The surface this nanobody covered, on a response regulator receiver protein from Methanomicrobiaceae, was formed by helices and their adjoining loops, with hydrophobic side chains lying among charged ones. Every structure here was modelled, and every verdict on binding was a prediction drawn from the modelled interface, never a measurement.

The target sequence was: MSGDVERSADDPVKILIVEDDAIIAMDMEQVLNGKGYKVVGRVDRGEKALDAVEEKKPDIVLMDINIKGSLNGIDVAKMLLNDIHIKVIYVTAYSDVNMKEKAFETEPVGYLIKPVRETELIDMIRQATGGDS

The starting nanobody was: QVQLVESGGGLVQAGGSLRLSCVVSGSISDRYIMGWYRQAPGKQRELVAAINSRDITAYVDSVKGRFTISKDNAKKTVYLQMNSLKPEDTADYFCNLRDFARGIGGVWGQGTQVTVSS

The predicted pose of the binder on its target:
């Protein structure tokens, strides 16, 4: 078969959740798995996020900014900037302009402020995966 | 295959300085992160500093202002300049490479011991 192969249910969009609140992370995972996405991991600290990206090769990282460890979520996203195959959506409590400006230097595909509605999360992911390749 | 060889560890008095080096052999992509980790006896290995292929750096709070990570692309070497050393910096220091194009898991060096005496 020459030409493009469309993504199917057998090749779901892979999502890594980076969130230090276990209840929020579990809730997001349940929502995403119920919508046909594949959550490939949940991590609560920046060093583990870097490990998981390398090992699991997610399409999307849902990234809280305030996480455990040596690196915050913006630091992790900065470290990942030269990997054009990874798309970052911030999911965070931070709403102030200065923090948002720092986050946008990492070229994220979205920025969602907690608490996030299920529809907002799903719409953002669809936008991130529906664009030109 | 990629190998990492650390050097520069040793015994130093509190307040002193050391410079660690990590020489990379083999091919690496242009999508990597190199880092220095440390492990004190009985503790988990922890990230100390990281640098990516675009020279963006990050540090753990306890070393900010005292440690500097840098690299020399021509020599394929990553450095950790450690100033104002404290006894709590005593640990085995390990160099790590993550190469996102290859996805083979982290590559580690064998480590270099740093001991800071008071």
């Amino acid at each position: 078969m020459s030409g493009d192969v469309e993504r199917s249910a057998d090749d779901p969009v892979k999502i890594l959740i980076v969130e230090d609140d276990a209840i929020i992370a579990m809730d997001m995972e349940q929502v995403l798995n119920g919508k046909g996405y594949k959550v490939v991991g949940r991590v609560d600290r920046g060093e583990k996020a870097l490990d998981a990206v390398e090992e699991k090769k997610p399409d999307i990282v849902l990234m809280d900014i305030n996480i455990k460890g040596s690196l915050n979520g913006i630091d992790v996203a900065k470290m990942l900037l030269n990997d054009i195959h990874i798309k970052v959506i911030y999911v965070t409590a931070y709403s102030d302009v200065n923090m948002k400006e720092k986050a946008f230097e990492t070229e994220p595909v979205g920025y969602l402020i907690k608490p996030v509605r299920e529809t907002e999360l799903i719409d953002m992911i669809r936008q991130a995966t529906g664009g030109d390749s | 295959q990629v190998q990492l060889v650390e050097s520069g560890g040793g015994l130093v008095q509190a307040g002193g300085s050391l410079r660690l080096s990590c020489v990379v052999s083999g091919s690496i992509s242009d999508r990597y992160i190199m880092g220095w980790y440390r492990q004190a006896p009985g503790k988990q290995r922890e990230l100390v500093a990281a640098i990516n292929s675009r020279d963006i750096t990050a540090y753990v709070d306890s070393v900010k202002g005292r440690f500097t990570i840098s690299k020399d692309n021509a020599k394929k070497t990553v450095y950790l300049q450690m100033n104002s050393l404290k006894p709590e910096d005593t640990a085995d220091y390990f160099c790590n490479l993550r190469d996102f194009a290859r996805g083979i898991g982290g590559v580690w060096g064998q480590g270099t011991q740093v001991t800071v005496s008071s």

Numbering ran sequentially along each chain, without an antibody scheme. At the outset, the binder's CDR1 reached target Asp83, CDR2 lay over Lys78, Met79 and Asn82, and CDR3 covered Leu50 through Glu54. The framework met target Glu47, Ser70 and Leu71. Every swap was in the binder.

The first mutant combined D99R, F100E and G105I in CDR3. Asp99 had made a backbone hydrogen bond to target Glu54, Gly105 had grazed that residue, and Phe100 had rested against Val53, Glu54 and Leu80. It ranked lower, with no reliable pose. Putting a charge into a largely hydrophobic site was a plausible cause, though the swaps could not be separated.

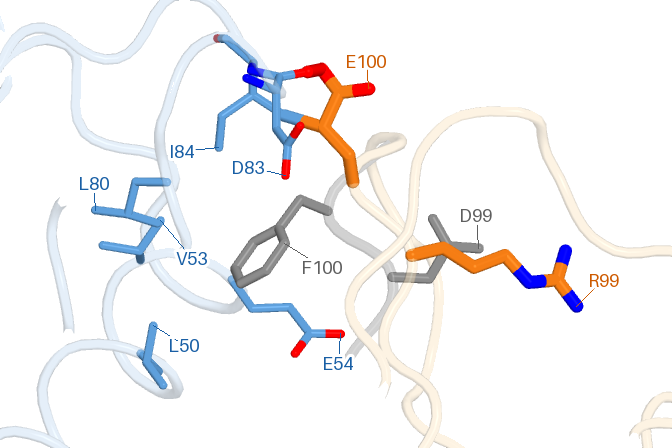
F100E and D99R near target Val53, Glu54 and Leu80, with old side chains gray, new ones orange and target residues blue. In every panel, a dashed line is a polar contact in that particular model; the text counts only contacts that most of the models share.

Next came S53K, at a CDR2 serine that only brushed target Asn82. The mutant was predicted to bind more weakly and could not be placed with confidence. So faint an original contact did not explain why.

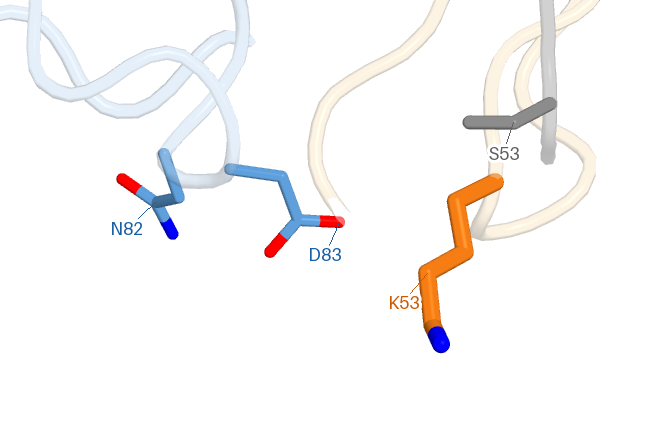
S53K beside target Asn82 and Asp83.

R54D replaced an arginine lying against target Asn82, while G106A changed a glycine just within reach of Glu54. The pair ranked lower, and the pose became uncertain. A new negative charge may have suited this acidic surface poorly.

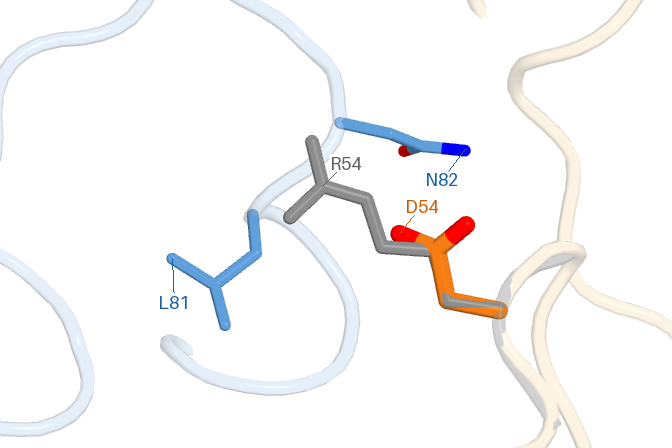
R54D, laid onto the earlier pose, near target Leu81 and Asn82.

Y32L and N52H followed. Tyr32 had skimmed target Asn82, and Asn52 had hydrogen-bonded to the backbone of Lys78. Predicted binding weakened, and no dependable pose emerged. Perhaps histidine fitted badly where the smaller amide had approached the target's main chain.

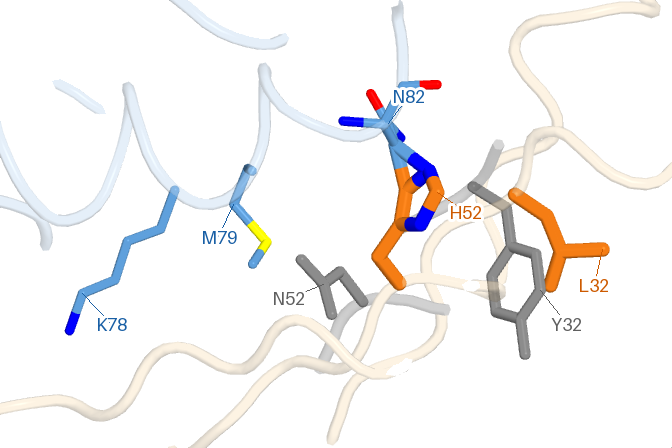
N52H and Y32L near target Lys78, Met79 and Asn82.

I104S changed a CDR3 isoleucine that hardly met target Glu54. This mutant ranked higher and became the best design so far. Serine's contact was just as faint, but binder Arg54 gained a hydrogen bond to the backbone of target Leu81. The benefit may have been indirect.

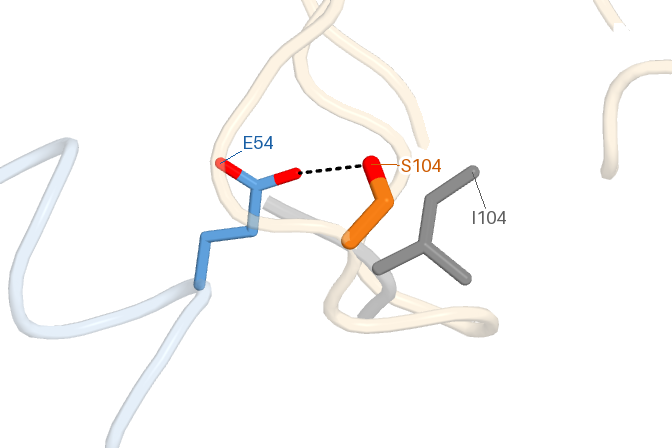
I104S beside target Glu54.

Then came R31Q and A50M. Arg31 by now formed a salt bridge with target Asp83, while Ala50 scarcely reached Met79. The mutant was predicted to bind much more tightly, and both swaps were kept. Gln31 lay against Asp83 and hydrogen-bonded to its backbone, and Met50 stretched across target Leu50, Leu71 and Met79. Covering that hydrophobic patch probably helped offset lost hydrogen bonds to target Ser70 and Lys78, although neither swap was tested alone.

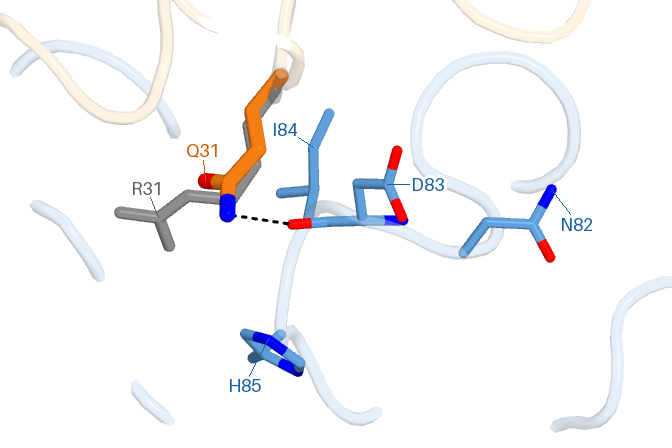
R31Q among target Asn82, Asp83, Ile84 and His85.

Q31H altered that glutamine on target Asp83, and G103K replaced a glycine at the fringe of Glu54. The result ranked lower. His31 only grazed target Asn82 and Asp83, and Lys103 found no lasting partner, so losing the glutamine's hydrogen bond was a likely cost.

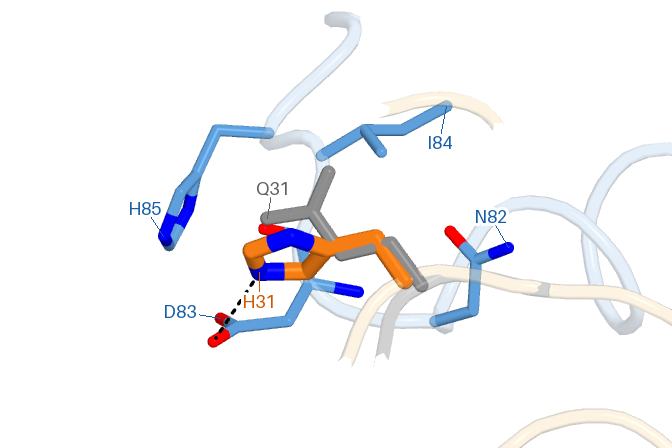
Q31H among target Asn82, Asp83, Ile84 and His85.

F100S came with G105T. Phe100 now nestled against target Val53, Glu54, Leu80 and Ile84, with a backbone hydrogen bond to Lys57, while Gly105 skirted Glu54. Predicted binding was much weaker. Ser100 kept the backbone bond but none of the ring's packing, and Thr105 stayed peripheral, which pointed to the missing ring.

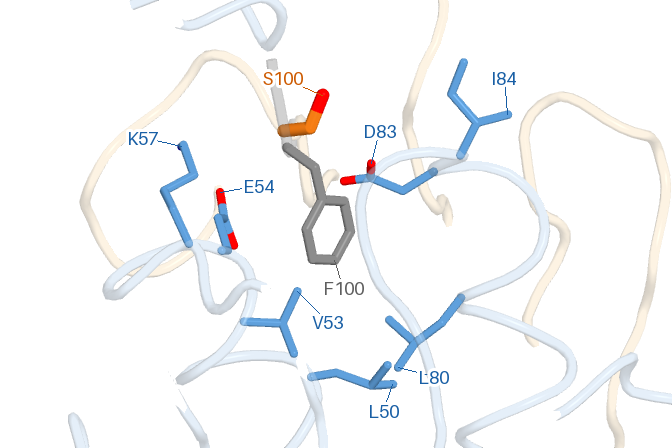
F100S near target Val53, Glu54, Lys57, Leu80 and Ile84.

M50E, F100V and G103A changed the methionine over target Leu50, Leu71 and Met79, the same phenylalanine, and the glycine near Glu54. This mutant ranked far lower. It adopted a different pose, with Val100 against target Ile24 and Pro115, Glu50 close to the like-charged Asp21, and Ala103 making no steady contact. Removing both large hydrophobic side chains probably undermined the original site.

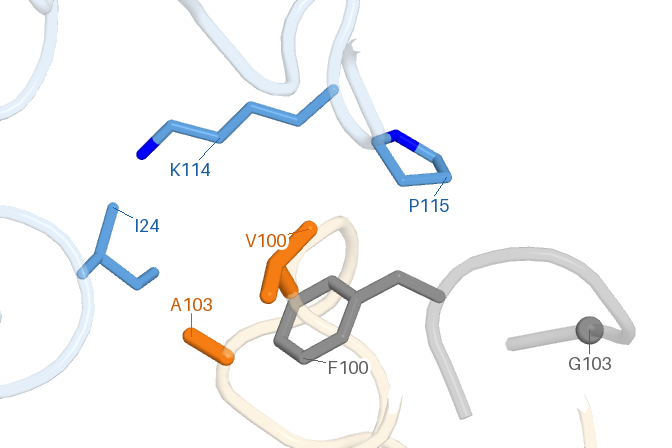
F100V and G103A, with the old binder laid onto the new pose, near target Ile24, Lys114 and Pro115.

R54K exchanged an arginine that both touched and hydrogen-bonded to target Asn82. The ranking stayed about the same, and arginine remained. Lysine kept the contact without the bond, suggesting that a long, positive side chain was enough.

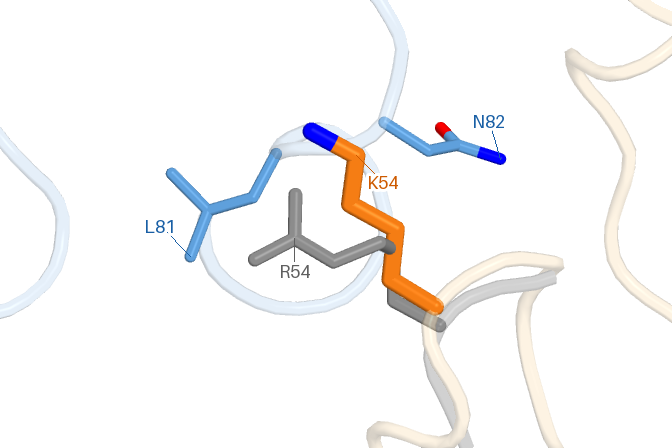
R54K beside target Leu81 and Asn82.

S104A removed the hydroxyl from a serine then resting on target Glu55. Predicted binding was essentially unchanged, and serine stayed. Alanine had no consistent partner, so that contact apparently contributed little.

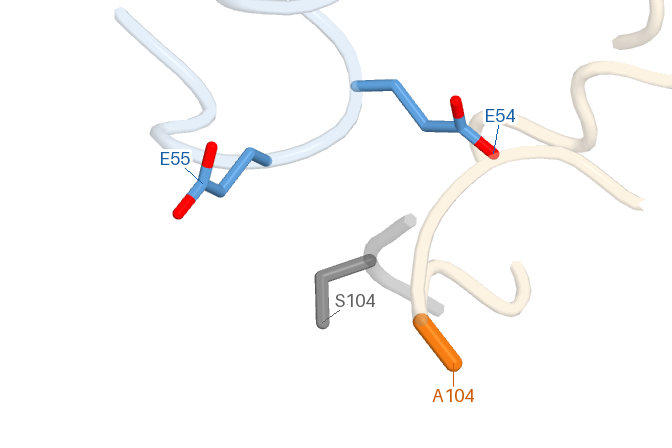
S104A near target Glu54 and Glu55.

F100K, made alone, replaced the ring seated among target Val53, Glu54, Leu80 and Ile84. The mutant was predicted to bind far more weakly, and no trustworthy pose was found. This isolated the importance of position 100: a flexible, charged chain seemed unable to stand in for a broad hydrophobic face.

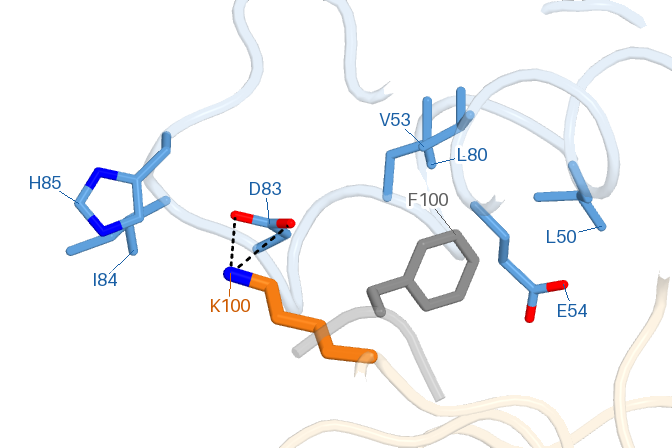
F100K near target Val53, Glu54, Leu80 and Ile84.

D30N, A58V and G105H arrived together. Asp30 had sat near the like-charged target Asp83, Ala58 had lightly touched Leu71 and Met79, and Gly105 had brushed Glu54. The mutant ranked higher, and all three swaps were carried forward. Asn30 hydrogen-bonded to Asp83, Val58 fitted against Asp75, Lys78 and Met79, and His105 made a backbone hydrogen bond to Glu54. Binder Asn52 also regained its bond to target Lys78. Reduced repulsion and fuller packing could both have helped.

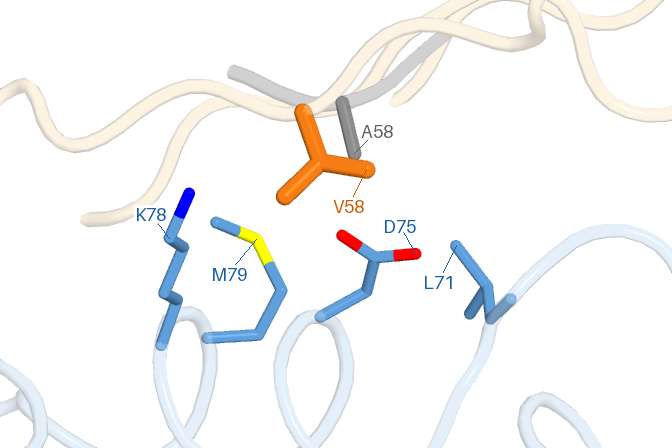
A58V among target Leu71, Asp75, Lys78 and Met79.

N30D and V58A reversed the swaps facing target Asp83 and the Asp75, Lys78 and Met79 patch, while S53N changed the serine near Asn82. This combination ranked lower than the best design so far. Asn53 hydrogen-bonded to Asp83, but Asp30 and Ala58 made only glancing contacts, and binder Asn52 lost its bonds to the backbone of target Lys78 and Leu81. That suggested Asn30, Val58 or both mattered, though S53N clouded the comparison.

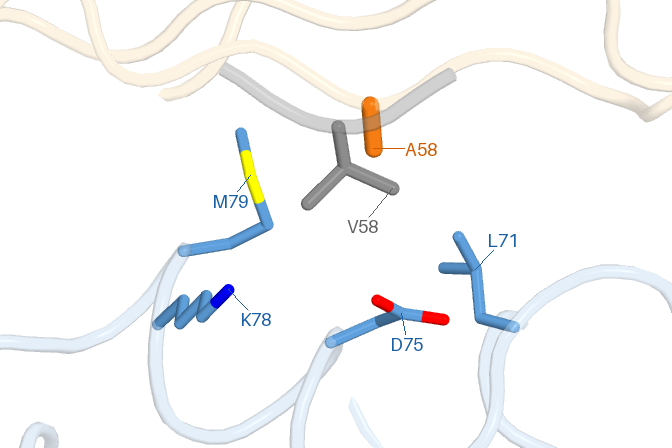
V58A among target Leu71, Asp75, Lys78 and Met79.

I56V shortened a CDR2 isoleucine that spanned target Lys78, Met79 and Leu81. The mutant was predicted to bind more weakly. Valine no longer reached Leu81, and binder Asn52 again lost its bonds to target Lys78 and Leu81. The extra carbon probably helped seat the loop.

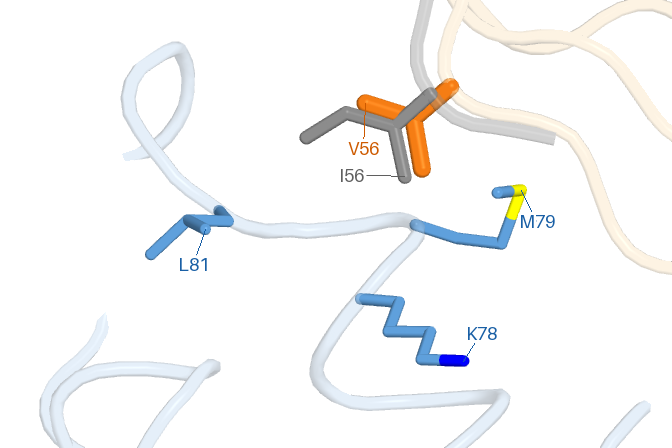
I56V near target Lys78, Met79 and Leu81.

F100L, G103R and S104W replaced the ring on target Val53, Glu54, Leu80 and Ile84, the glycine near Glu54, and a serine now hydrogen-bonded to Glu54. The mutant ranked lower. Leu100 kept Glu54 and Ile84 but missed Val53 and Leu80, Arg103 leaned on target Lys57, and Trp104 lost the serine's bonds. Any of these could have contributed.

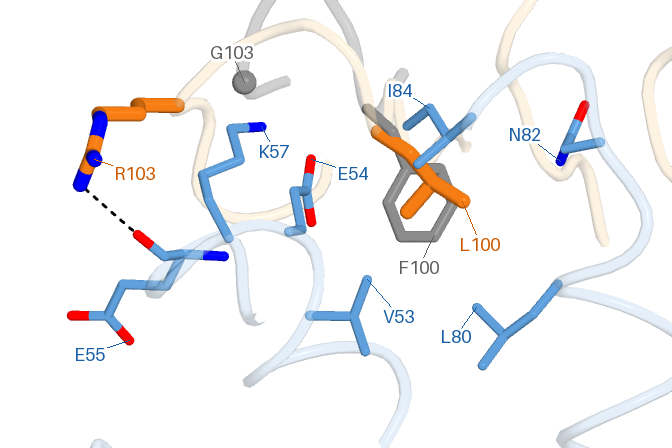
F100L and G103R near target Val53, Glu54, Lys57, Leu80 and Ile84.

The best design overall therefore carried D30N, R31Q, A50M, A58V, I104S and G105H. It ranked far higher than the start, with a confidently modelled interface.

Its sequence was: QVQLVESGGGLVQAGGSLRLSCVVSGSISNQYIMGWYRQAPGKQRELVAMINSRDITVYVDSVKGRFTISKDNAKKTVYLQMNSLKPEDTADYFCNLRDFARGSHGVWGQGTQVTVSS

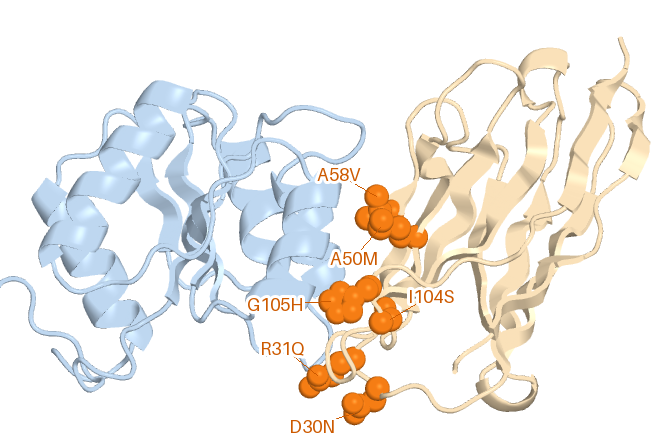
The final complex, with the target pale blue, the binder pale orange and side chains that differ from the start as orange spheres.

The predictions favored broad hydrophobic coverage of this target: Phe100 against its Val53, Leu80 and Ile84, and Met50, Ile56 and Val58 around its Met79. Around that core, they favored neutral amides at binder positions 30 and 31 facing target Asp83, and Asn52 bonding to the backbone of target Lys78, Met79 and Leu81. Binder position 54 accepted arginine or lysine, and 104 accepted serine or alanine. Binder Arg98 formed a salt bridge with target Asp51, but was never varied.

The predictions argued against shrinking Ile56, placing lysine at binder position 53 and, most clearly, replacing Phe100. New acidic side chains on the binder also looked best avoided, although they were only tried alongside other swaps.